Biochemist: The target is the flagellar protein FliL from Sphingomonas: MRRSLLRALLPLVLVAADRGADIRGYITDRPIVYVDPIELPLFEGGTISGRMRVRLALQASDSNGALRLYQQRPEARSALLIALIDFDRAECGPLAPINAERMSGVLNRAMQRTGMSDARQVLILEVTSEPI

The starting nanobody, numbered sequentially like the target, is: QVQLQESGGGLVQAGGSLRLTCALSERTSNLYAVGWFRQPPGKEREFVASLYWSSGFPHYTDSVKGRFTISRDNAENTLYLQMNSLKTEDTAVYYCAARGLSRRSSYGRVDYWGQGTQVTVSS

The two are predicted to dock like this:
Amino acid sequence: MRRSLLRALLPLVLVAADRGADIRGYITDRPIVYVDPIELPLFEGGTISGRMRVRLALQASDSNGALRLYQQRPEARSALLIALIDFDRAECGPLAPINAERMSGVLNRAMQRTGMSDARQVLILEVTSEPI
Amino acid sequence: QVQLQESGGGLVQAGGSLRLTCALSERTSNLYAVGWFRQPPGKEREFVASLYWSSGFPHYTDSVKGRFTISRDNAENTLYLQMNSLKTEDTAVYYCAARGLSRRSSYGRVDYWGQGTQVTVSS
């Protein structure tokens, strides 16, 4: 009898407590590892007309995964740089908007090929350019 | 400030040609890139073509390659868009656009917009 009454009240309280724990988990379950900015030349035919800068982050699986990714940042950055070289040559022109879906696809596939399973997703934070 | 004024829009039958002109203000010595965008009916504005102002080196969206040619005349401060083999899908308001020489800004930034010129391609 008391356990049945507690179970009726507990579903409401457990839902609130679970939502509270979910709120704490939500706040902390999306750790981010920032990658040093990647710079690439912008080509005007055969000459360089500017520089593109891409700011990226890695969304980790959890806090321990974030720590491992942080230690692997140089290797992650190298893989992302290589993937961006082909994107830069094929997709970039002045005034042309970045195809963010295609860039994201290229970057995520590059990270998957590294085997760094702690990296769940590559986040594109900012893409800027500077004339030379 | 750079001011942009488009002209040359109009009504044309499919398969026809039009040449758009964009007059740029005389304060254009510090341009990095210029180009054309279009807004089809009921759709968002989309990139068409651009060039680096100093060299005239062009870039095109895939759907217009081989049909459209962007060019410029530095002496007259004028940008052109030659549109050949026009299709009904090319119907849009066409906008001239420019980016000035700035240290760093978002990729694809447009600093100056024209007011637009209507192009209508009938079947």
């Amino acid at each position: 009898m008391r356990r049945s009454l507690l179970r009726a009240l507990l579903p409401l309280v457990l839902v609130a407590a679970d939502r509270g724990a979910d709120i704490r988990g939500y706040i902390t379950d999306r750790p981010i590892v920032y990658v040093d900015p990647i710079e690439l030349p912008l080509f005007e035919g055969g000459t360089i007309s500017g520089r593109m800068r891409v700011r990226l982050a890695l969304q980790a699986s959890d806090s321990n995964g974030a720590l491992r990714l942080y230690q692997q940042r140089p290797e992650a950055r190298s893989a992302l740089l290589i993937a961006l070289i082909d994107f830069d040559r094929a997709e970039c022109g002045p005034l042309a908007p970045i195809n963010a879906e295609r860039m994201s696809g290229v970057l995520n596939r590059a990270m998957q090929r590294t085997g760094m399973s702690d990296a769940r997703q590559v986040l594109i934070l900012e893409v800027t350019s500077e004339p030379i | 400030q750079v001011q942009l004024q488009e002209s040359g829009g109009g009504l044309v039958q499919a398969g026809g040609s039009l040449r758009l002109t964009c007059a740029l203000s005389e304060r254009t010595s510090n341009l990095y890139a210029v180009g054309w965008f279009r807004q089809p009916p009921g759709k968002e504005r989309e990139f068409v073509a651009s060039l680096y102002w100093s060299s005239g080196f062009p870039h095109y969206t895939d759907s217009v390659k081989g049909r459209f040619t962007i060019s410029r005349d530095n002496a007259e401060n004028t940008l052109y868009l030659q549109m050949n083999s026009l299709k009904t899908e090319d119907t849009a308001v066409y906008y001239c656009a420019a980016r000035g020489l700035s240290r760093r800004s978002s990729y694809g930034r447009v600093d100056y917009w024209g007011q637009g010129t209507q192009v209508t391609v009938s079947s």

Structural biologist: All structures, and all verdicts on whether a change strengthens, weakens or maintains binding, are computed rather than measured.

Biochemist: What does Tyr32Ser/Arg103Lys do to the binder?

Structural biologist: It ranks far worse than the starting design, our reference. Tyr32 in CDR1 rests against target Pro131, while Arg103 in CDR3 only grazes the target. The variant cannot be placed reliably, so blaming the lost ring is an inference.

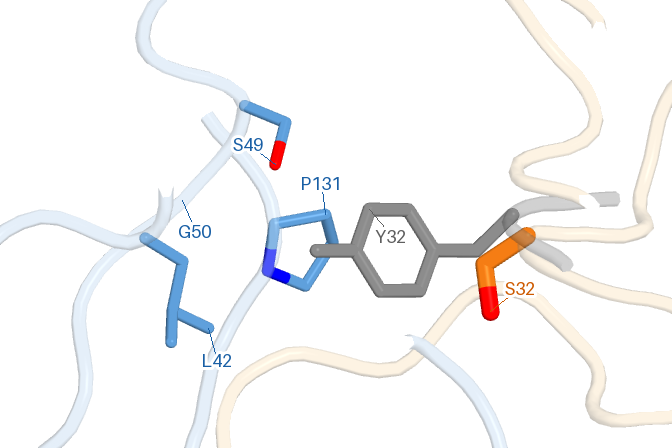
Tyr32Ser near target Ser49 and Pro131, with the old side chain gray, the new one orange and target residues blue. In every panel, a dashed line is a polar contact in that particular model; some don't hold up in repeat predictions, and the text doesn't count them.

Biochemist: And Tyr52Ser/Ser105Asn?

Structural biologist: Predicted affinity falls. Tyr52 in CDR2 covers target Glu44, Ser49 and Pro94; serine hydrogen-bonds to Glu44 but loses the other two. Asn105 in CDR3 keeps the backbone hydrogen bond to target Ser129. Reduced packing may matter, though either substitution could be responsible.

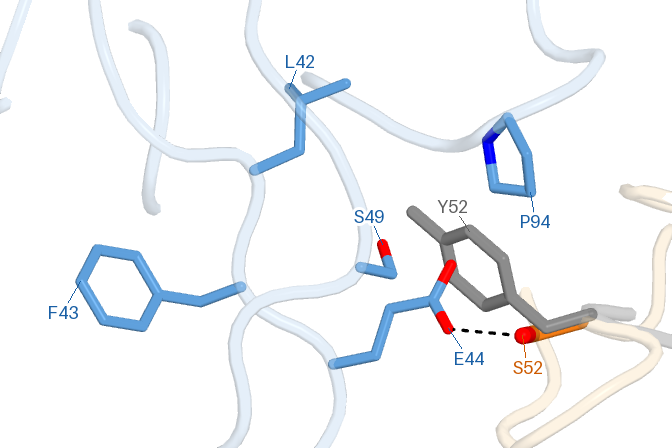
Tyr52Ser beside target Glu44, Ser49 and Pro94.

Biochemist: How about Ala97Val/Arg104Glu in CDR3?

Structural biologist: That scores far below the reference, with no dependable binding geometry. Ala97 only brushes target Leu95, but Arg104 forms salt bridges with target Glu39 and Glu130. Glutamate would probably be repelled by those acids, despite the target's nearby Arg51 and Arg53.

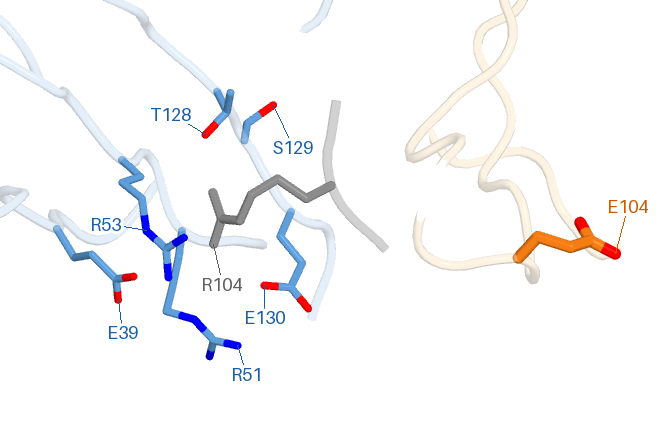
Arg104Glu, laid onto the reference pose, among target Glu39, Arg51, Arg53 and Glu130.

Biochemist: What happens with Arg103His/Ser106Thr?

Structural biologist: It ranks about the same, so the reference stays. Both CDR3 positions skim the target strand running from Val127 to Pro131, before and after. Binder Ser50 loses its hydrogen bond and packing with target Pro94, at no evident net cost.

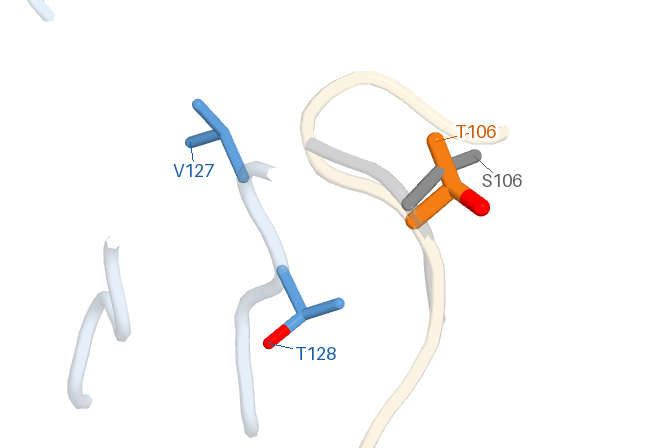
Ser106Thr next to target Val127 and Thr128.

Biochemist: And Phe57Trp/Ser105Asn?

Structural biologist: This variant is predicted to bind worse. Either ring at CDR2 position 57 lies against target Glu44 and Gly45, and Asn105 retains the backbone bond to target Ser129. The contacts don't explain the decline.

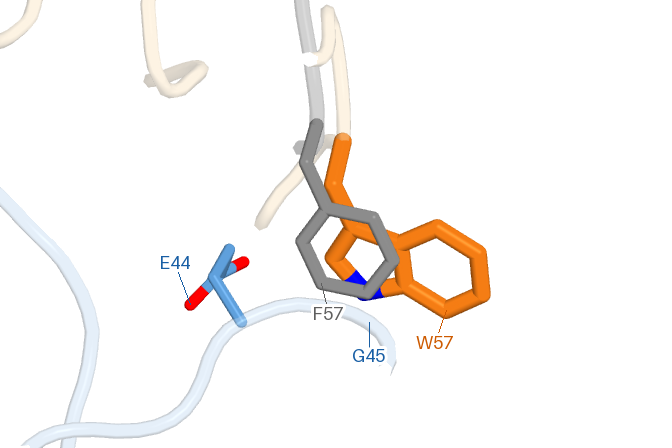
Phe57Trp beside target Glu44 and Gly45.

Biochemist: Where does Tyr32Leu/Arg104Gly land?

Structural biologist: It is far inferior by the score, and its placement is uncertain. Glycine cannot supply arginine's salt bridges or its hydrogen bond to target Thr128, and may loosen CDR3. Leucine also replaces the ring against target Pro131, so the causes are entangled.

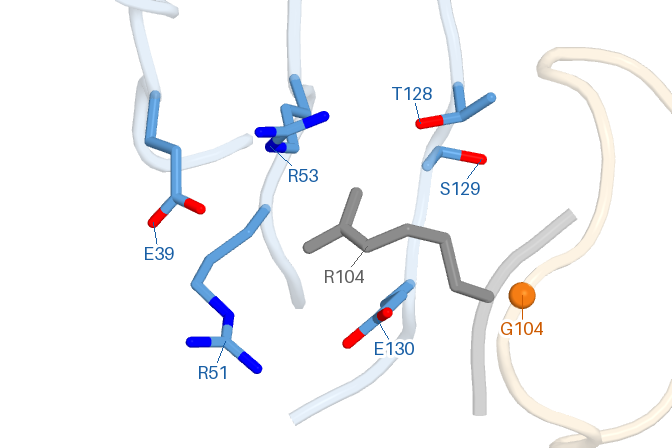
Arg104Gly with target Glu39, Thr128 and Glu130.

Biochemist: What about Arg99Gln/Arg104Leu?

Structural biologist: Predicted affinity falls sharply. Arg99 in CDR3 hydrogen-bonds to target Ser129, whereas glutamine instead leans on target Leu95. Leu104 keeps only packing against target Thr128. Losing both arginines' polar contacts plausibly weakens the hold on this strand.

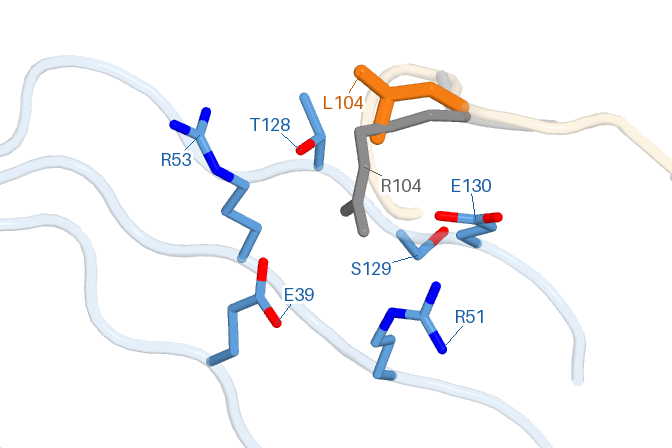
Arg104Leu near target Glu39, Thr128 and Glu130.

Biochemist: And Tyr32Phe/Ser102Val?

Structural biologist: It ranks far worse, and no trustworthy arrangement emerges. In the reference, Tyr32 meets target Pro131, which Ser102 in CDR3 scarcely reaches. The missing tyrosine hydroxyl or the branched valine could matter, but those contacts don't settle it.

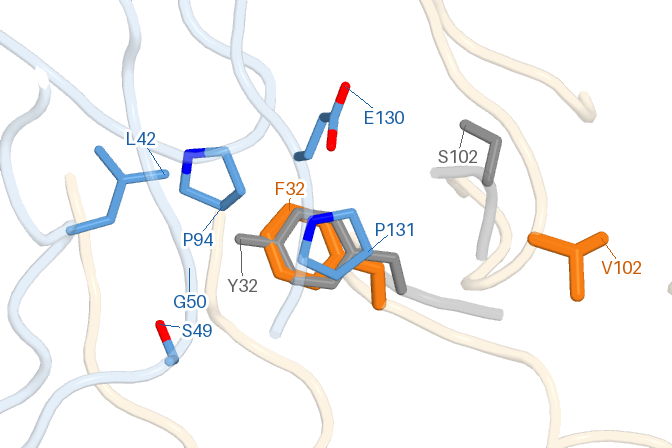
Tyr32Phe/Ser102Val with target Ser49, Pro94 and Pro131.

Biochemist: How does Ser106Met/Gly108Asp in CDR3 fare?

Structural biologist: It ranks better and becomes the reference. The pose shifts, and where serine hardly made contact, Met106 nestles among target Met52, Ile98 and Val127 to Ser129, with backbone hydrogen bonds to Ile98 and Val127. Binder Tyr107, which occupied that patch, now lies against target Ile98, Ala100 and Val127. Gly108 grazed the target, and Asp108 has no lasting contact.

Elsewhere, binder Tyr32 gains a hydrogen bond to target Ser49, while binder Ser50 loses its bond to target Pro94. Flexible methionine probably suits the hydrophobic patch, although aspartate may help reshape the loop.

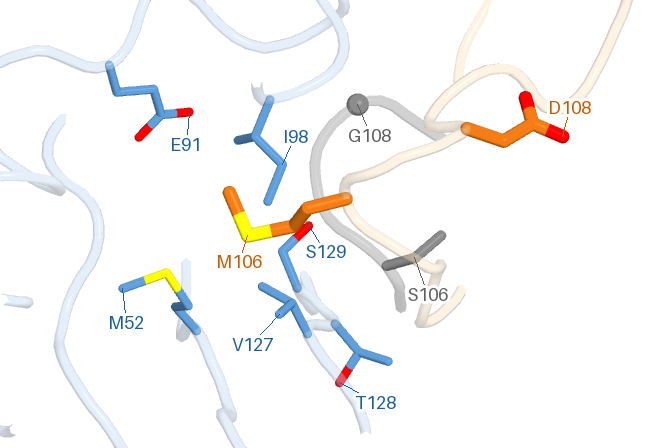
Ser106Met/Gly108Asp near target Met52, Ile98 and Val127, with the old binder laid onto the new pose.

Biochemist: From there, what does Arg99Ser/Tyr107Asp do?

Structural biologist: It scores far below the new reference and cannot be positioned with confidence. Serine is probably too short to reproduce Arg99's hydrogen bonds to target Ser129, and aspartate puts a charge where Tyr107 met nonpolar side chains.

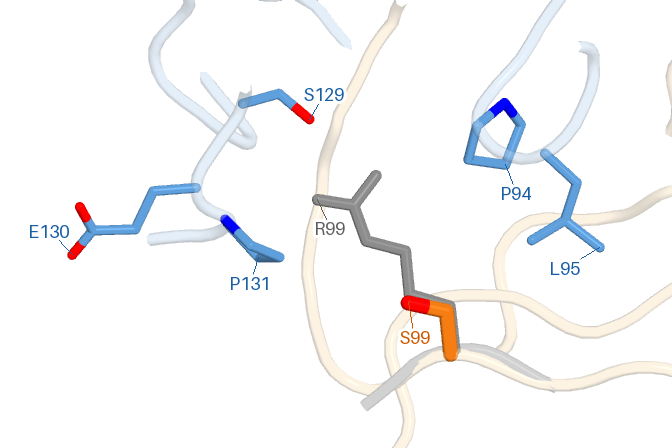
Arg99Ser, laid onto the reference pose, near target Leu95, Ser129 and Pro131.

Biochemist: And Leu51Trp/Ser105Tyr?

Structural biologist: The pair is predicted to bind much worse. CDR2 position 51 hardly reaches target Pro94 either way. Ser105 had become peripheral, but Tyr105 forms a backbone bond with target Ser129. The pose shifts, restoring several starting contacts and breaking binder Tyr32's bond to target Ser49, which suggests that the newer arrangement is undone.

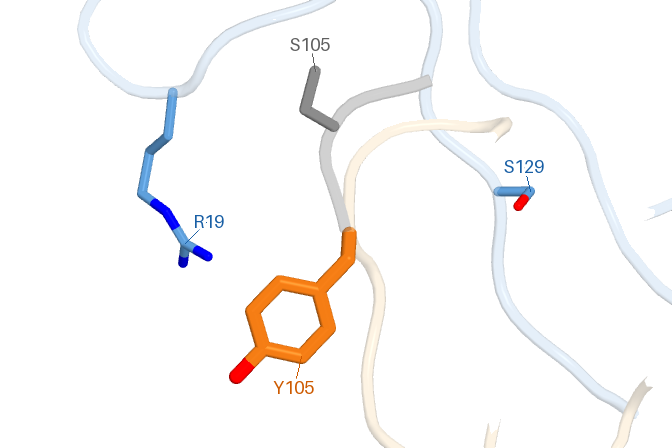
Ser105Tyr with target Arg19 and Ser129, the old binder laid onto the new pose.

Biochemist: What comes of Tyr52Leu/Tyr107Phe?

Structural biologist: Predicted affinity rises, and both substitutions join the reference. Leu52 preserves contact with target Glu44 and Pro94, as Phe107 does with target Ile98, Ala100 and Val127. Binder Arg109 gains packing against target Pro97, while binder Ser55 loses its hydrogen bond to Glu44. Dropping a hydroxyl may suit position 107's nonpolar surroundings, but neither substitution is isolated.

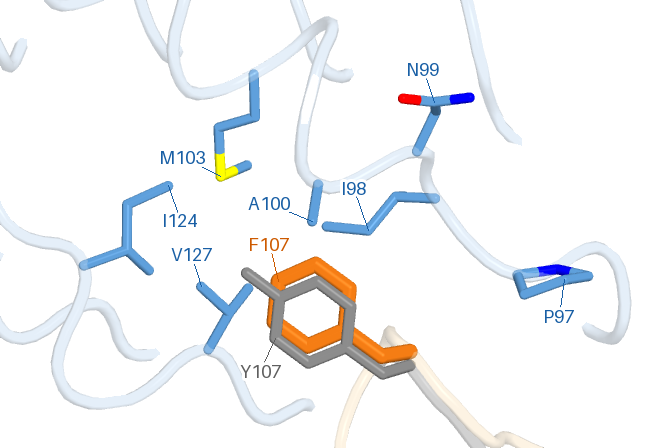
Tyr107Phe among target Ile98, Ala100 and Val127.

Biochemist: How about Phe57Tyr/Ser105Asn?

Structural biologist: It is inferior by the score. Position 57 still meets target Gly45, and position 105 remains marginal. Binder Arg99 gains contacts with target Pro94 and Leu95, while binder Arg109 leaves target Pro97. Every variant containing Ser105Asn ranks worse, which casts suspicion on it without offering a mechanism.

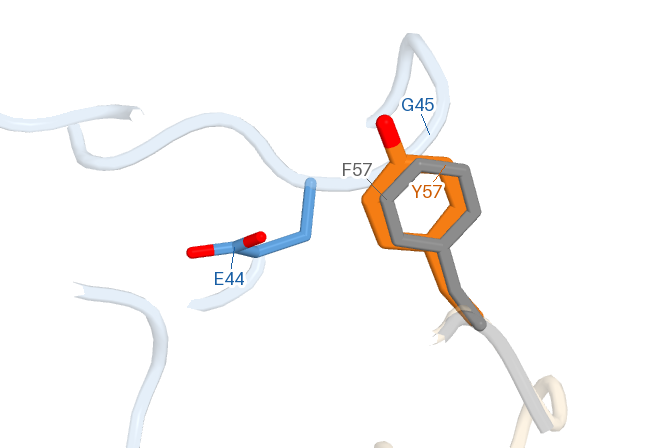
Phe57Tyr beside target Glu44 and Gly45.

Biochemist: And Tyr32Thr/Arg109Ser?

Structural biologist: That ranks far worse, with a shifted pose. Arg109 in CDR3 hydrogen-bonds to the backbone of target Gly93, Pro94 and Ala96; serine merely brushes target Leu95. Threonine loses Tyr32's hold on target Ser49, Pro94 and Pro131. Both replacements seem too short to reach their partners.

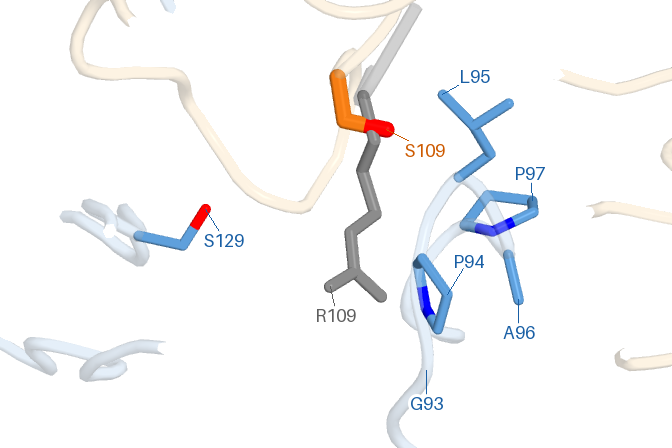
Arg109Ser beside target Gly93 to Pro97.

Biochemist: What does Ser102Met/Met106Tyr give?

Structural biologist: A large fall in predicted affinity. Position 102 stays at the fringe. Tyr106 gains a hydrogen bond to target Asp88, but loses methionine's packing with target Leu42 and Ser129 and the backbone bond to target Ile98. Binder Arg99 trades contacts, and Arg109 loses packing. A rigid ring may fit this patch poorly, though Met102 could contribute.

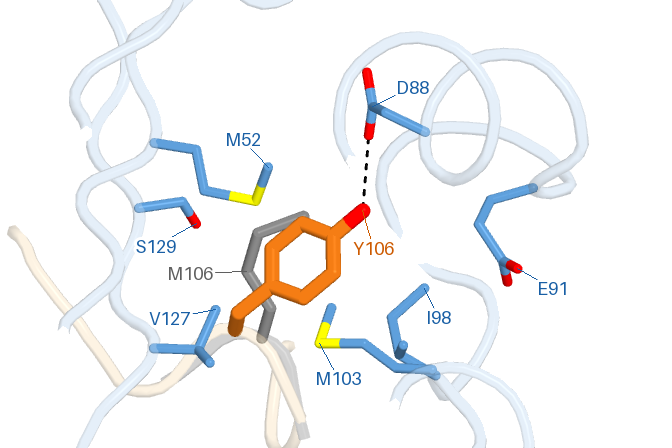
Met106Tyr among target Met52, Asp88, Ile98 and Val127.

Biochemist: Which design is best overall?

Structural biologist: The one carrying Tyr52Leu/Ser106Met/Tyr107Phe/Gly108Asp, which ranks far better than the start and has a confidently predicted interface: QVQLQESGGGLVQAGGSLRLTCALSERTSNLYAVGWFRQPPGKEREFVASLLWSSGFPHYTDSVKGRFTISRDNAENTLYLQMNSLKTEDTAVYYCAARGLSRRSMFDRVDYWGQGTQVTVSS

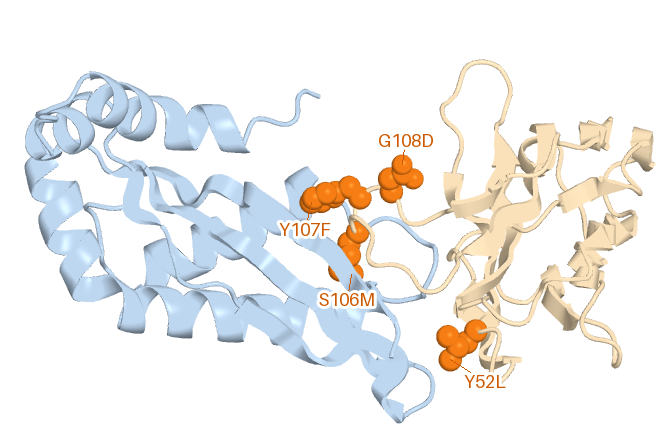
The final complex, with the target pale blue, the binder pale orange and side chains that differ from the start as orange spheres.

Biochemist: So what does this target want from a binder?

Structural biologist: The predictions favor hydrophobic packing surrounded by polar anchors. Flexible Met106 covers target Leu42, Met52, Ile98 and Val127, with nonpolar Phe107 alongside. Binder Ala33, Ser50 and framework Phe37 and Phe47 surround target Leu95, while Leu52 suffices against target Glu44 and Pro94. Binder Tyr32 offers a ring to target Pro94 and Pro131 and a hydrogen bond to target Ser49.

The CDR3 arginines supply reach and hydrogen-bond donors: Arg99 to target Ser129, and Arg109 to the target loop's backbone. In the final pose, Arg103 holds the salt bridge to target Glu130 that Arg104 made initially, and Arg104 pairs its backbone with Ser129.

The predictions argue against replacing Tyr32, Arg99, Arg104 or Arg109, and against asparagine or tyrosine at 105, tyrosine at 106 and aspartate at 107. Because the substitutions come in pairs, each of those individual preferences remains an inference.